# A nanobody against a Streptomyces DUF1330 protein

The target was a DUF1330 domain-containing protein from Streptomyces.

Target sequence: MMRTSGLVPTPEQAAGLLAGEGSGEIVMVNLLKFSDRPEEYGRYEELVRERLADVGAELRWVGLVEHLVVGDPALDGWDAVALVAYPSKEAFTKMVTSGQYQEAAGYRDRGLAATVLLCCTGREGAR

Starting nanobody, numbered sequentially along the chain: QVQLVESGGGLVQAGGSLRLSCTASGYDLTIIRAAWYRQAPGKERELVAAINLRGKTTYADSVKGRFTISRDNTKNTVSLQMDSLKPEDTAVYYCNAFIFIYEELRFKNFWGQGTQVTVSS

A model of the two together, with the target as the first chain:
């Protein structure tokens, strides 16, 4: 169950992201639980593609969640995981504060019942 | 390209049954959520039934106990069994599916073209 919105950062979460030193590439790990109106999320994805390109971001991977193999059963119910790379935290911040993104974000909020967004610093290993 | 192909509509007497079918054509995809909507002349389109990837179902109050939605993931097919049909069920029925397309790594929403269901007194 999400508290308050749970779909937008709290002030503490936003401050934590911005407080870090300037950094290179980040990967945003998105856990997605679709609402009863998942087509709204589809519209969000359509609109956000150019916004990702504008800041040099890249959708790297999407997986569908089939089973919770280990964990508290209350954490079951996630539908998908998406990995989006940004060249920096500043690139991510620039995108999410743009007017074009704010319009698209409404569709995201209606298409999701819950989400977790983790800002990760690291690199892909050798492939 | 992904298309939704609907079948099973038609004319039936009140109290009768119909089974609607909807198949997602296309390459390497998974239906995340499928639904049937209906629209009678002069009315807004309304949700009739939905089923998610894990098989959880939702029904409009007006059809509970009479309609059953089901899915066959091996055939990418969603079906609506409609029993105890009433004249009020007369409408165009539309399949709706929210689909993940693996080759594109995208979630896309699709609508079928609609199939007429007519229930006579």
């Amino acid at each position: 169950m999400m508290r308050t919105s749970g779909l937008v950062p709290t002030p503490e979460q936003a401050a934590g992201l911005l407080a870090g030193e300037g950094s290179g590439e980040i990967v945003m790990v998105n856990l997605l639980k679709f609402s009863d109106r998942p087509e709204e999320y589809g519209r969000y994805e359509e609109l956000v593609r150019e916004r990702l390109a504008d800041v040099g971001a890249e959708l790297r991977w999407v997986g569908l969640v089939e089973h919770l193999v280990v964990g508290d059963p209350a954490l079951d119910g996630w539908d998908a995981v998406a990995l989006v790379a940004y060249p920096s935290k500043e690139a991510f911040t620039k995108m999410v504060t743009s007017g074009q993104y704010q319009e698209a974000a409404g569709y995201r909020d209606r298409g999701l019942a819950a989400t977790v967004l983790l800002c990760c610093t690291g690199r892909e290993g050798a492939r | 390209q992904v298309q939704l192909v609907e079948s099973g509509g038609g004319l039936v007497q009140a109290g009768g049954s119909l089974r609607l079918s909807c198949t997602a054509s296309g390459y390497d995809l998974t239906i995340i959520r499928a639904a049937w909507y209906r629209q009678a002349p002069g009315k807004e389109r309304e949700l009739v039934a939905a089923i998610n990837l894990r098989g959880k179902t939702t029904y409009a109050d007006s059809v509970k106990g009479r309609f059953t939605i089901s899915r066959d993931n091996t055939k990418n097919t969603v079906s609506l069994q409609m029993d105890s049909l009433k004249p009020e069920d007369t409408a165009v029925y539309y399949c709706n599916a929210f689909i993940f397309i693996y080759e594109e790594l995208r979630f896309k929403n699709f609508w079928g073209q609609g199939t007429q269901v007519t229930v006579s007194s």

None of these binders was made or assayed; all structures and effects on binding are predictions.

## CDR3 and the target's strands

Round 1 put isoleucine in place of the binder's Phe98 and tyrosine in place of Phe107, and predicted binding was greatly reduced. Phe98 had rested on the target's Phe34, Pro38 and Glu39, and Phe107 on its Phe34, Tyr41, Glu45, Val62 and Leu64. The variant could not be placed reliably, so neither substitution could be blamed individually.

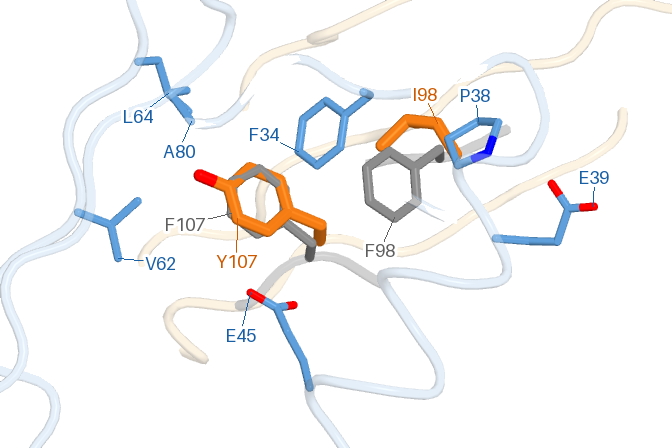
Isoleucine in place of Phe98 and tyrosine in place of Phe107 near the target's Phe34, Pro38 and Val62, with old side chains gray, new ones orange and target residues blue. The close-ups each come from a single predicted structure, whose polar contacts are dashed; the text goes by what most predictions agree on, which may be fewer bonds.

With leucine in place of Phe98 and tyrosine in place of Leu105, round 2 outperformed the start in silico and became the running best. Leu98 kept the target's Phe34 and Pro38 and exchanged Glu39 for Tyr41, a more natural partner for an aliphatic side chain. Leu105 had packed only against the target's Val62, whereas tyrosine also covered Leu59 and Trp61 and hydrogen-bonded to the Val62 backbone. The binder's Arg33 gained contacts with the target's Phe34 and Ser35. Either substitution, or both, could account for the gain.

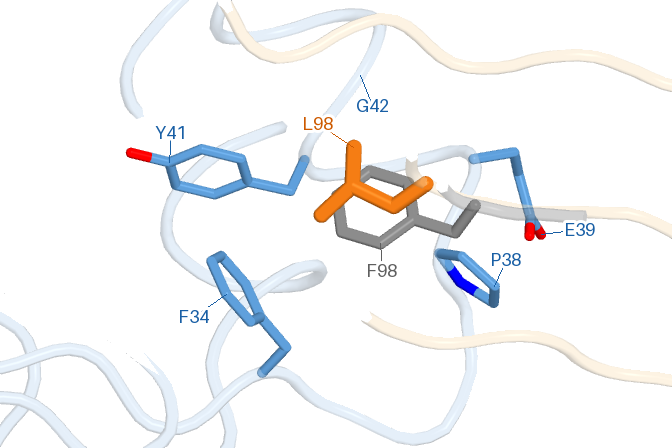
Leucine in place of Phe98 beside the target's Phe34, Pro38 and Tyr41.

Round 3 combined threonine in place of Leu53, phenylalanine in place of Leu98 and asparagine in place of Arg106. It was far inferior to the running best by the score. Position 53 only grazed the target either way, but Asn106 gave up arginine's salt bridge to the target's Glu45. Phe98 touched more of the target's helix, while the binder's Arg33 lost its new contacts, perhaps because the larger ring shifted the fit.

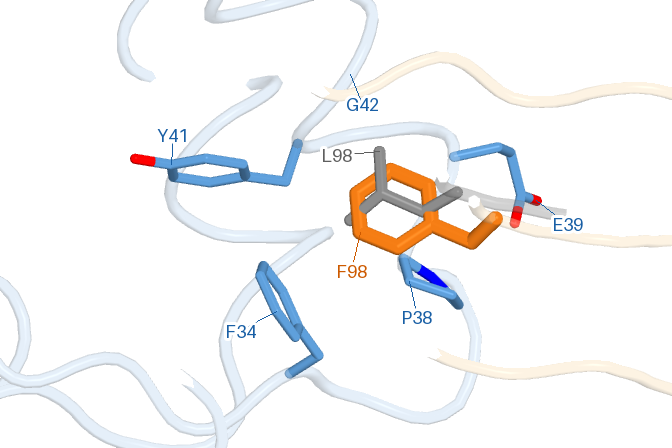
Phenylalanine in place of Leu98 among the target's Phe34, Pro38, Glu39, Tyr41 and Gly42.

Tryptophan in place of both Phe100 and Tyr102, in round 4, left predicted binding essentially unchanged. Both larger rings packed against the target's Leu64, and Trp100 retained Val62. The extra bulk appeared to be tolerated without reward, and it was not carried forward.

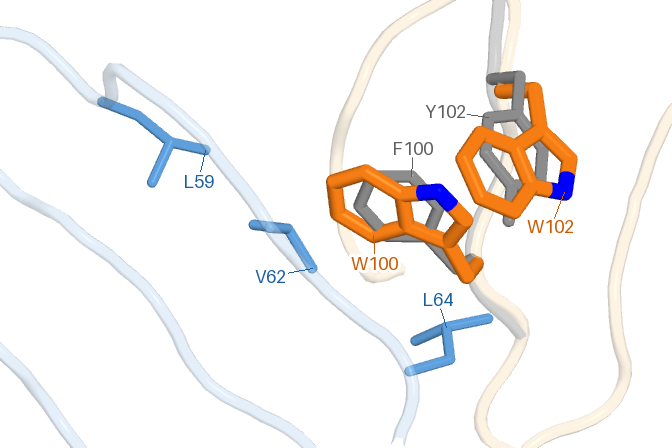
Tryptophan in place of Phe100 and Tyr102 near the target's Leu59, Val62 and Leu64.

## The loop around the target's Asp36

In round 5, serine in place of Thr58 improved predicted binding and joined the running best. Serine kept the hydrogen bond to the target's Asp36 but shed threonine's packing against it, and the binder's Leu47 gained contact with the target's Arg37. Removing a methyl group may have let this loop settle more comfortably.

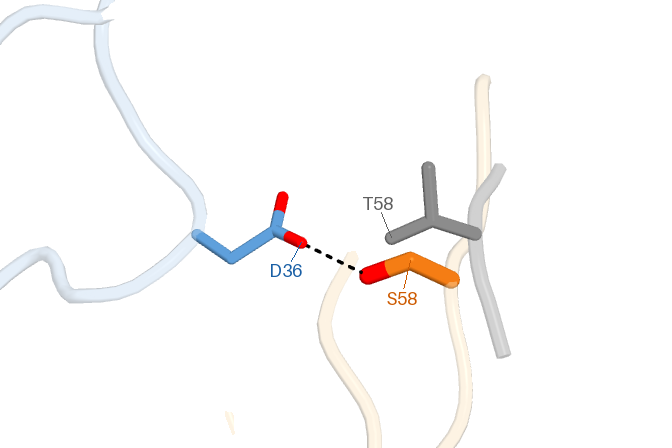
Serine in place of Thr58 beside the target's Asp36.

Round 6 introduced phenylalanine in place of Arg33, tyrosine in place of Ser58 and phenylalanine in place of Asn109, a combination expected to hurt severely. Arg33 had formed a salt bridge with the target's Asp36 and hydrogen bonds to the backbone of Phe34 and Ser35; phenylalanine only packed against Pro38. Tyr58 found no lasting partner, and Phe109 lost asparagine's hydrogen bond to the target's Pro38 backbone. The rings may have been too bulky here, though their effects could not be separated.

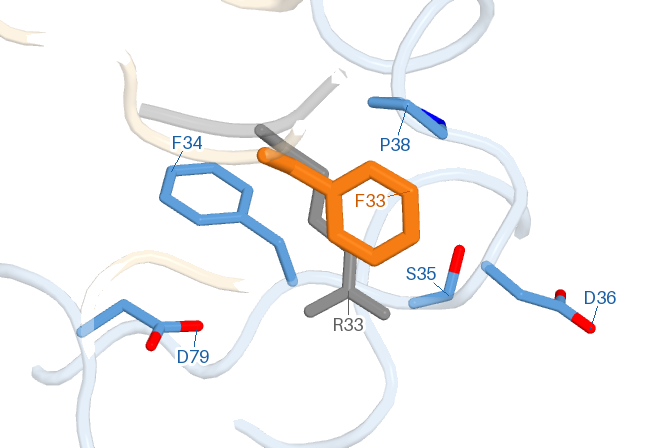
Phenylalanine in place of Arg33 near the target's Phe34, Ser35, Asp36 and Pro38.

## The nonpolar patch and its charged borders

Leucine in place of Thr30 and isoleucine in place of Leu98 made round 7 underperform heavily in silico. Thr30 had lain against the target's Leu64, and Leu98 against its Phe34, Pro38 and Tyr41. As in round 1, no dependable binding geometry emerged. The two variants shared Ile98, suggesting that branching next to the backbone suited this site poorly, although isoleucine was never tried alone.

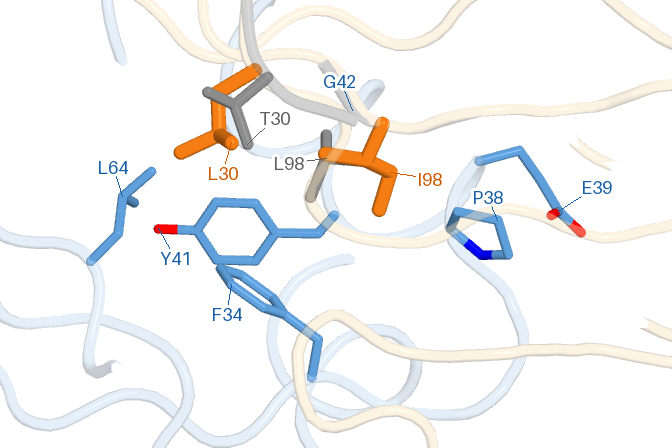
Leucine in place of Thr30 and isoleucine in place of Leu98, laid onto the earlier design's pose near the target's Leu64, Phe34 and Pro38.

Round 8 had serine in place of Ala35, leucine in place of Tyr105 and lysine in place of Arg106. Predicted binding fell sharply. Ser35 loosened alanine's contact with the target's Pro38, while Leu105 merely brushed Leu59 and Val62 and lacked tyrosine's hydrogen bond. Lys106 lost the salt bridge to the target's Glu45 yet stayed near its Arg49, plausibly keeping the repulsion without the compensation.

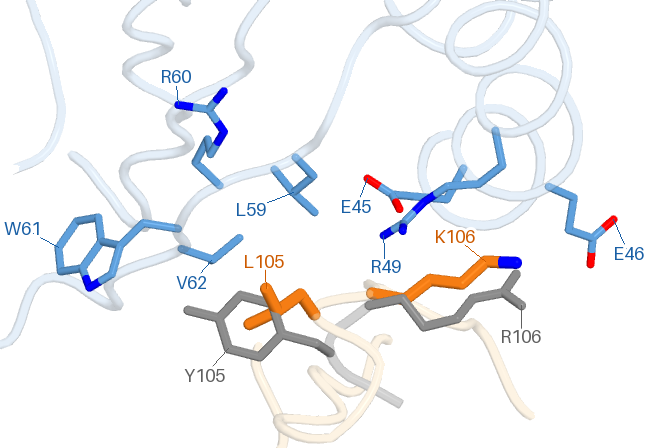
Leucine in place of Tyr105 and lysine in place of Arg106 near the target's Glu45, Arg49, Leu59 and Val62.

For round 9, tyrosine in place of Arg54 and alanine in place of Ser58 gave a design far inferior by the score. Arg54 had paired with the target's Asp76 and hydrogen-bonded to its Trp78 backbone. Tyrosine instead packed against Val65 and Glu66, bonding to the Val65 backbone, and Ala58 lacked the hydroxyl that had engaged the target's Asp36. Releasing both acidic partners was a likely cause.

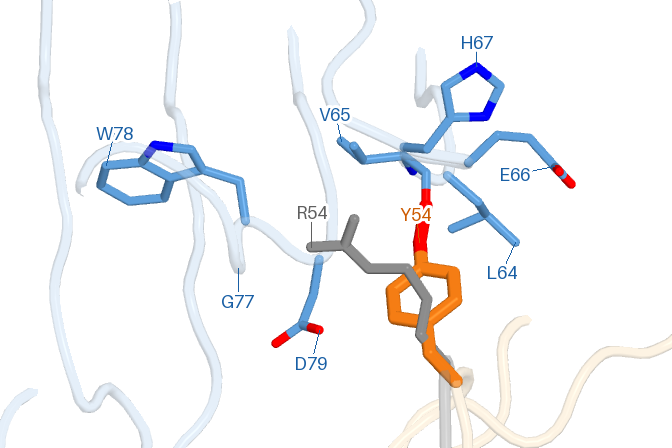
Tyrosine in place of Arg54 near the target's Val65, Glu66 and Trp78.

Phenylalanine in place of Leu98 and tryptophan in place of Tyr105, the substitutions of round 10, were together expected to hurt greatly. Phe98 exchanged the target's Tyr41 for Glu39. Trp105 spread across the target strand from Leu59 to Val62 but made no hydrogen bond to it, and the binder's Arg33 lost its backbone bonds to the target's Phe34 and Ser35. Broader coverage apparently did not offset these losses.

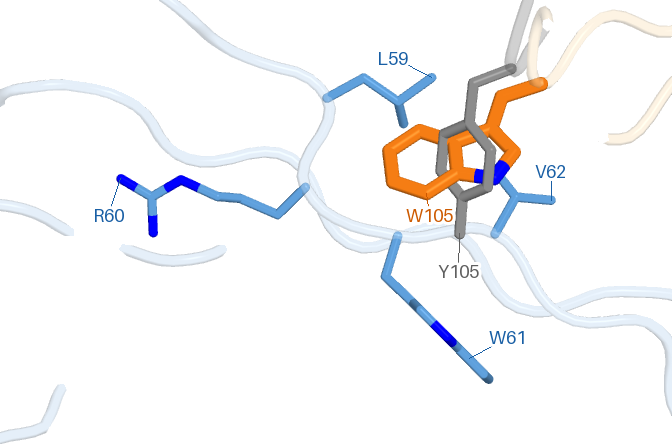
Tryptophan in place of Tyr105 along the target's Leu59, Arg60, Trp61 and Val62.

## CDR1 and CDR3 around the target's Phe34

Round 11 brought proline in place of Ile32, isoleucine in place of Arg33 and aspartate in place of Asn109. It was superior by the score and became the running best. Pro32 preserved packing against the target's Phe34 and Leu64 and may have stiffened CDR1. Ile33 surrendered arginine's polar bonds but, unlike the earlier phenylalanine, packed against both Phe34 and Pro38. The binder's Tyr37 now hydrogen-bonded to the target's Asp36 backbone, and its Asn52 to the target's Asp79. Asp109 sat near the target's like-charged Glu39, so it may have been tolerated rather than helpful.

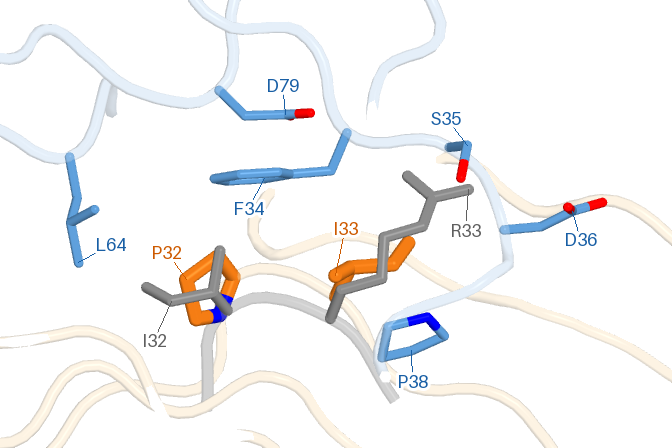
Proline in place of Ile32 and isoleucine in place of Arg33 near the target's Phe34, Pro38 and Leu64.

Round 12 tried phenylalanine in place of Leu98 and tryptophan in place of Tyr105 on this new background, and predicted binding was again much reduced. Phe98 lost the target's Tyr41. The backbone of Trp105 bonded to the target's Arg49, but tyrosine's bond to Val62 was gone. The binder's Pro32 and Ala35 also lost their packing on the target's Phe34 and Pro38, respectively, hinting that the larger pair disturbed CDR1.

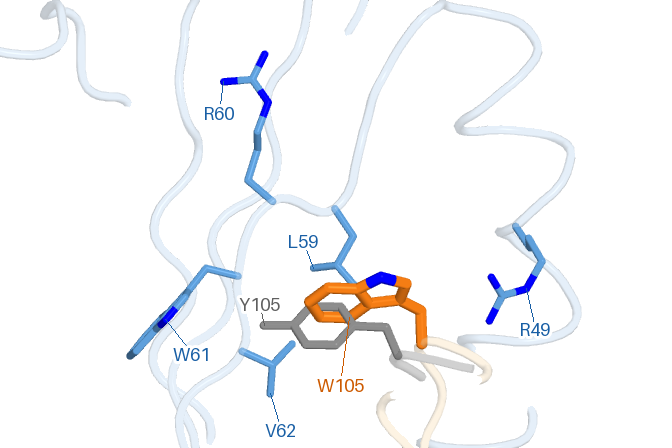
Tryptophan in place of Tyr105 near the target's Arg49, Leu59, Trp61 and Val62.

## CDR2 and the neighboring contacts

Asparagine in place of Ala50, alone in round 13, plainly underperformed in silico. Alanine had packed against the target's Asp36, which asparagine scarcely reached. The binder's Ala35 and Asn96 also lost packing on the target's Pro38 and Glu39, respectively, suggesting little room for a larger polar group.

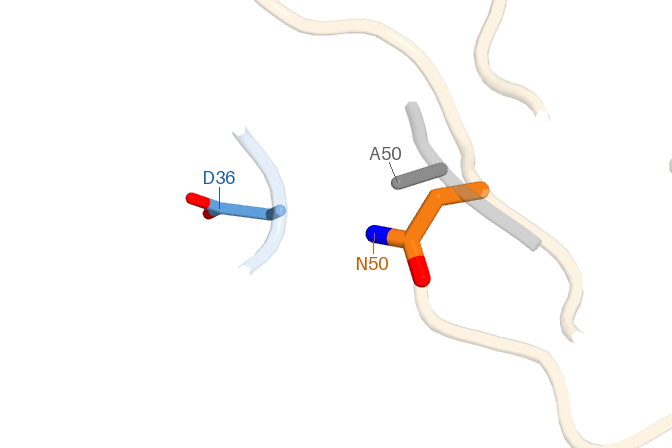
Asparagine in place of Ala50 beside the target's Asp36.

Round 14 put leucine in place of Asn52, phenylalanine in place of Tyr105 and leucine in place of Phe107. Predicted binding dropped steeply. Leu52 replaced a hydrogen bond to the target's Asp79 with packing. Phe105 still covered the target strand but, lacking a hydroxyl, made no bond to Val62. Leu107 retained only the target's Tyr41, abandoning Phe34, Glu45, Val62 and Leu64. The CDR3 losses probably mattered most, though none was isolated.

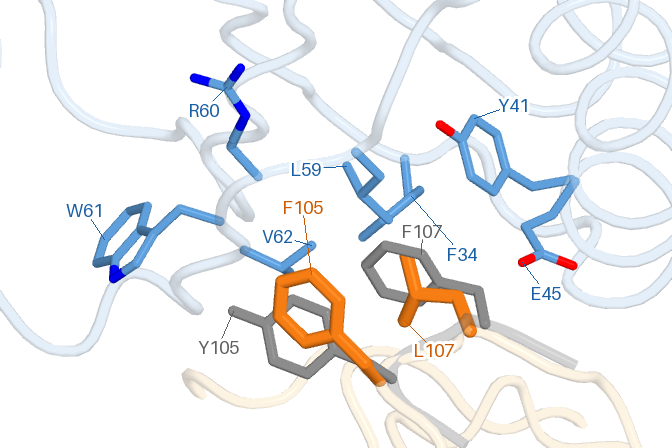
Phenylalanine in place of Tyr105 and leucine in place of Phe107 near the target's Phe34, Tyr41, Trp61 and Val62.

With threonine in place of Asn52, round 15 was about level with the running best by the score and was not kept. Threonine hardly touched the target's Asp79, implying that asparagine's hydrogen bond contributed little.

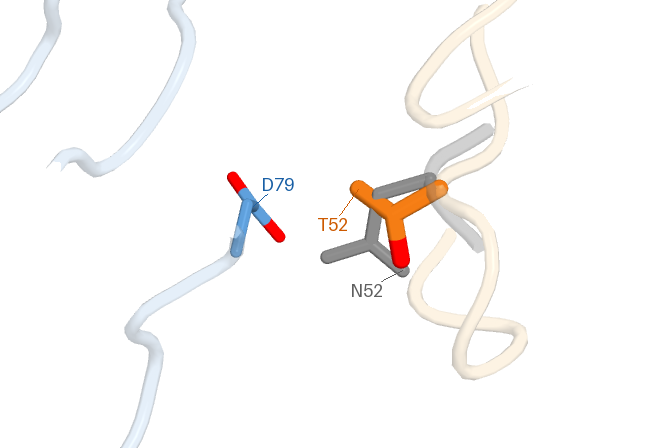
Threonine in place of Asn52 near the target's Asp79.

## What the target asks of a binder

The best design overall came from round 11 and far outperformed the start in silico, with a confidently modelled interface. It carried the substitutions Pro32, Ile33, Ser58, Leu98, Tyr105 and Asp109.

Final sequence: QVQLVESGGGLVQAGGSLRLSCTASGYDLTIPIAAWYRQAPGKERELVAAINLRGKTSYADSVKGRFTISRDNTKNTVSLQMDSLKPEDTAVYYCNALIFIYEEYRFKDFWGQGTQVTVSS

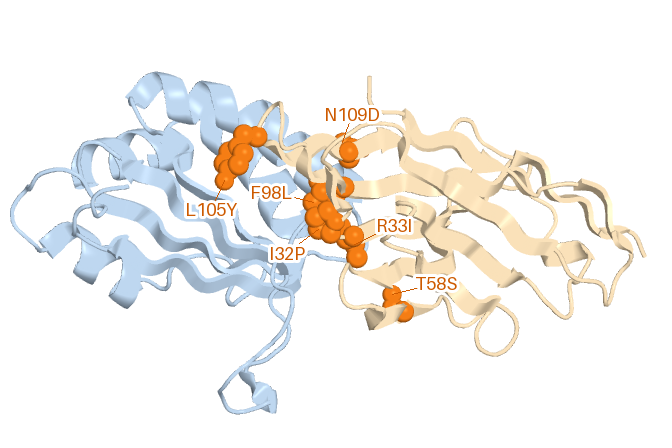
The whole final complex, with the target pale blue, the binder pale orange and side chains that differ from the start as orange spheres.

The predictions favored well-fitted nonpolar cover for the target's Phe34, Pro38, Tyr41, Val62 and Leu64, supplied by the binder's Pro32, Ile33, Leu98 and the rings of Phe100 and Phe107. They favored tyrosine at binder position 105, which both packed against the target's strand and hydrogen-bonded to it, and arginines at 54 and 106 to meet the target's Asp76 and Glu45. Near the target's Asp36 they preferred small side chains, Ala50 and Ser58, although Ser58 had no direct contact in the final model.

They disfavored asparagine at binder position 50, and extra bulk at 100 and 102 brought no predicted gain. Variants with isoleucine or phenylalanine replacing Leu98, or without Tyr105, Phe107 or the arginines at 54 and 106, also fared poorly in silico. Those substitutions always came with others, so their individual costs remained inferences.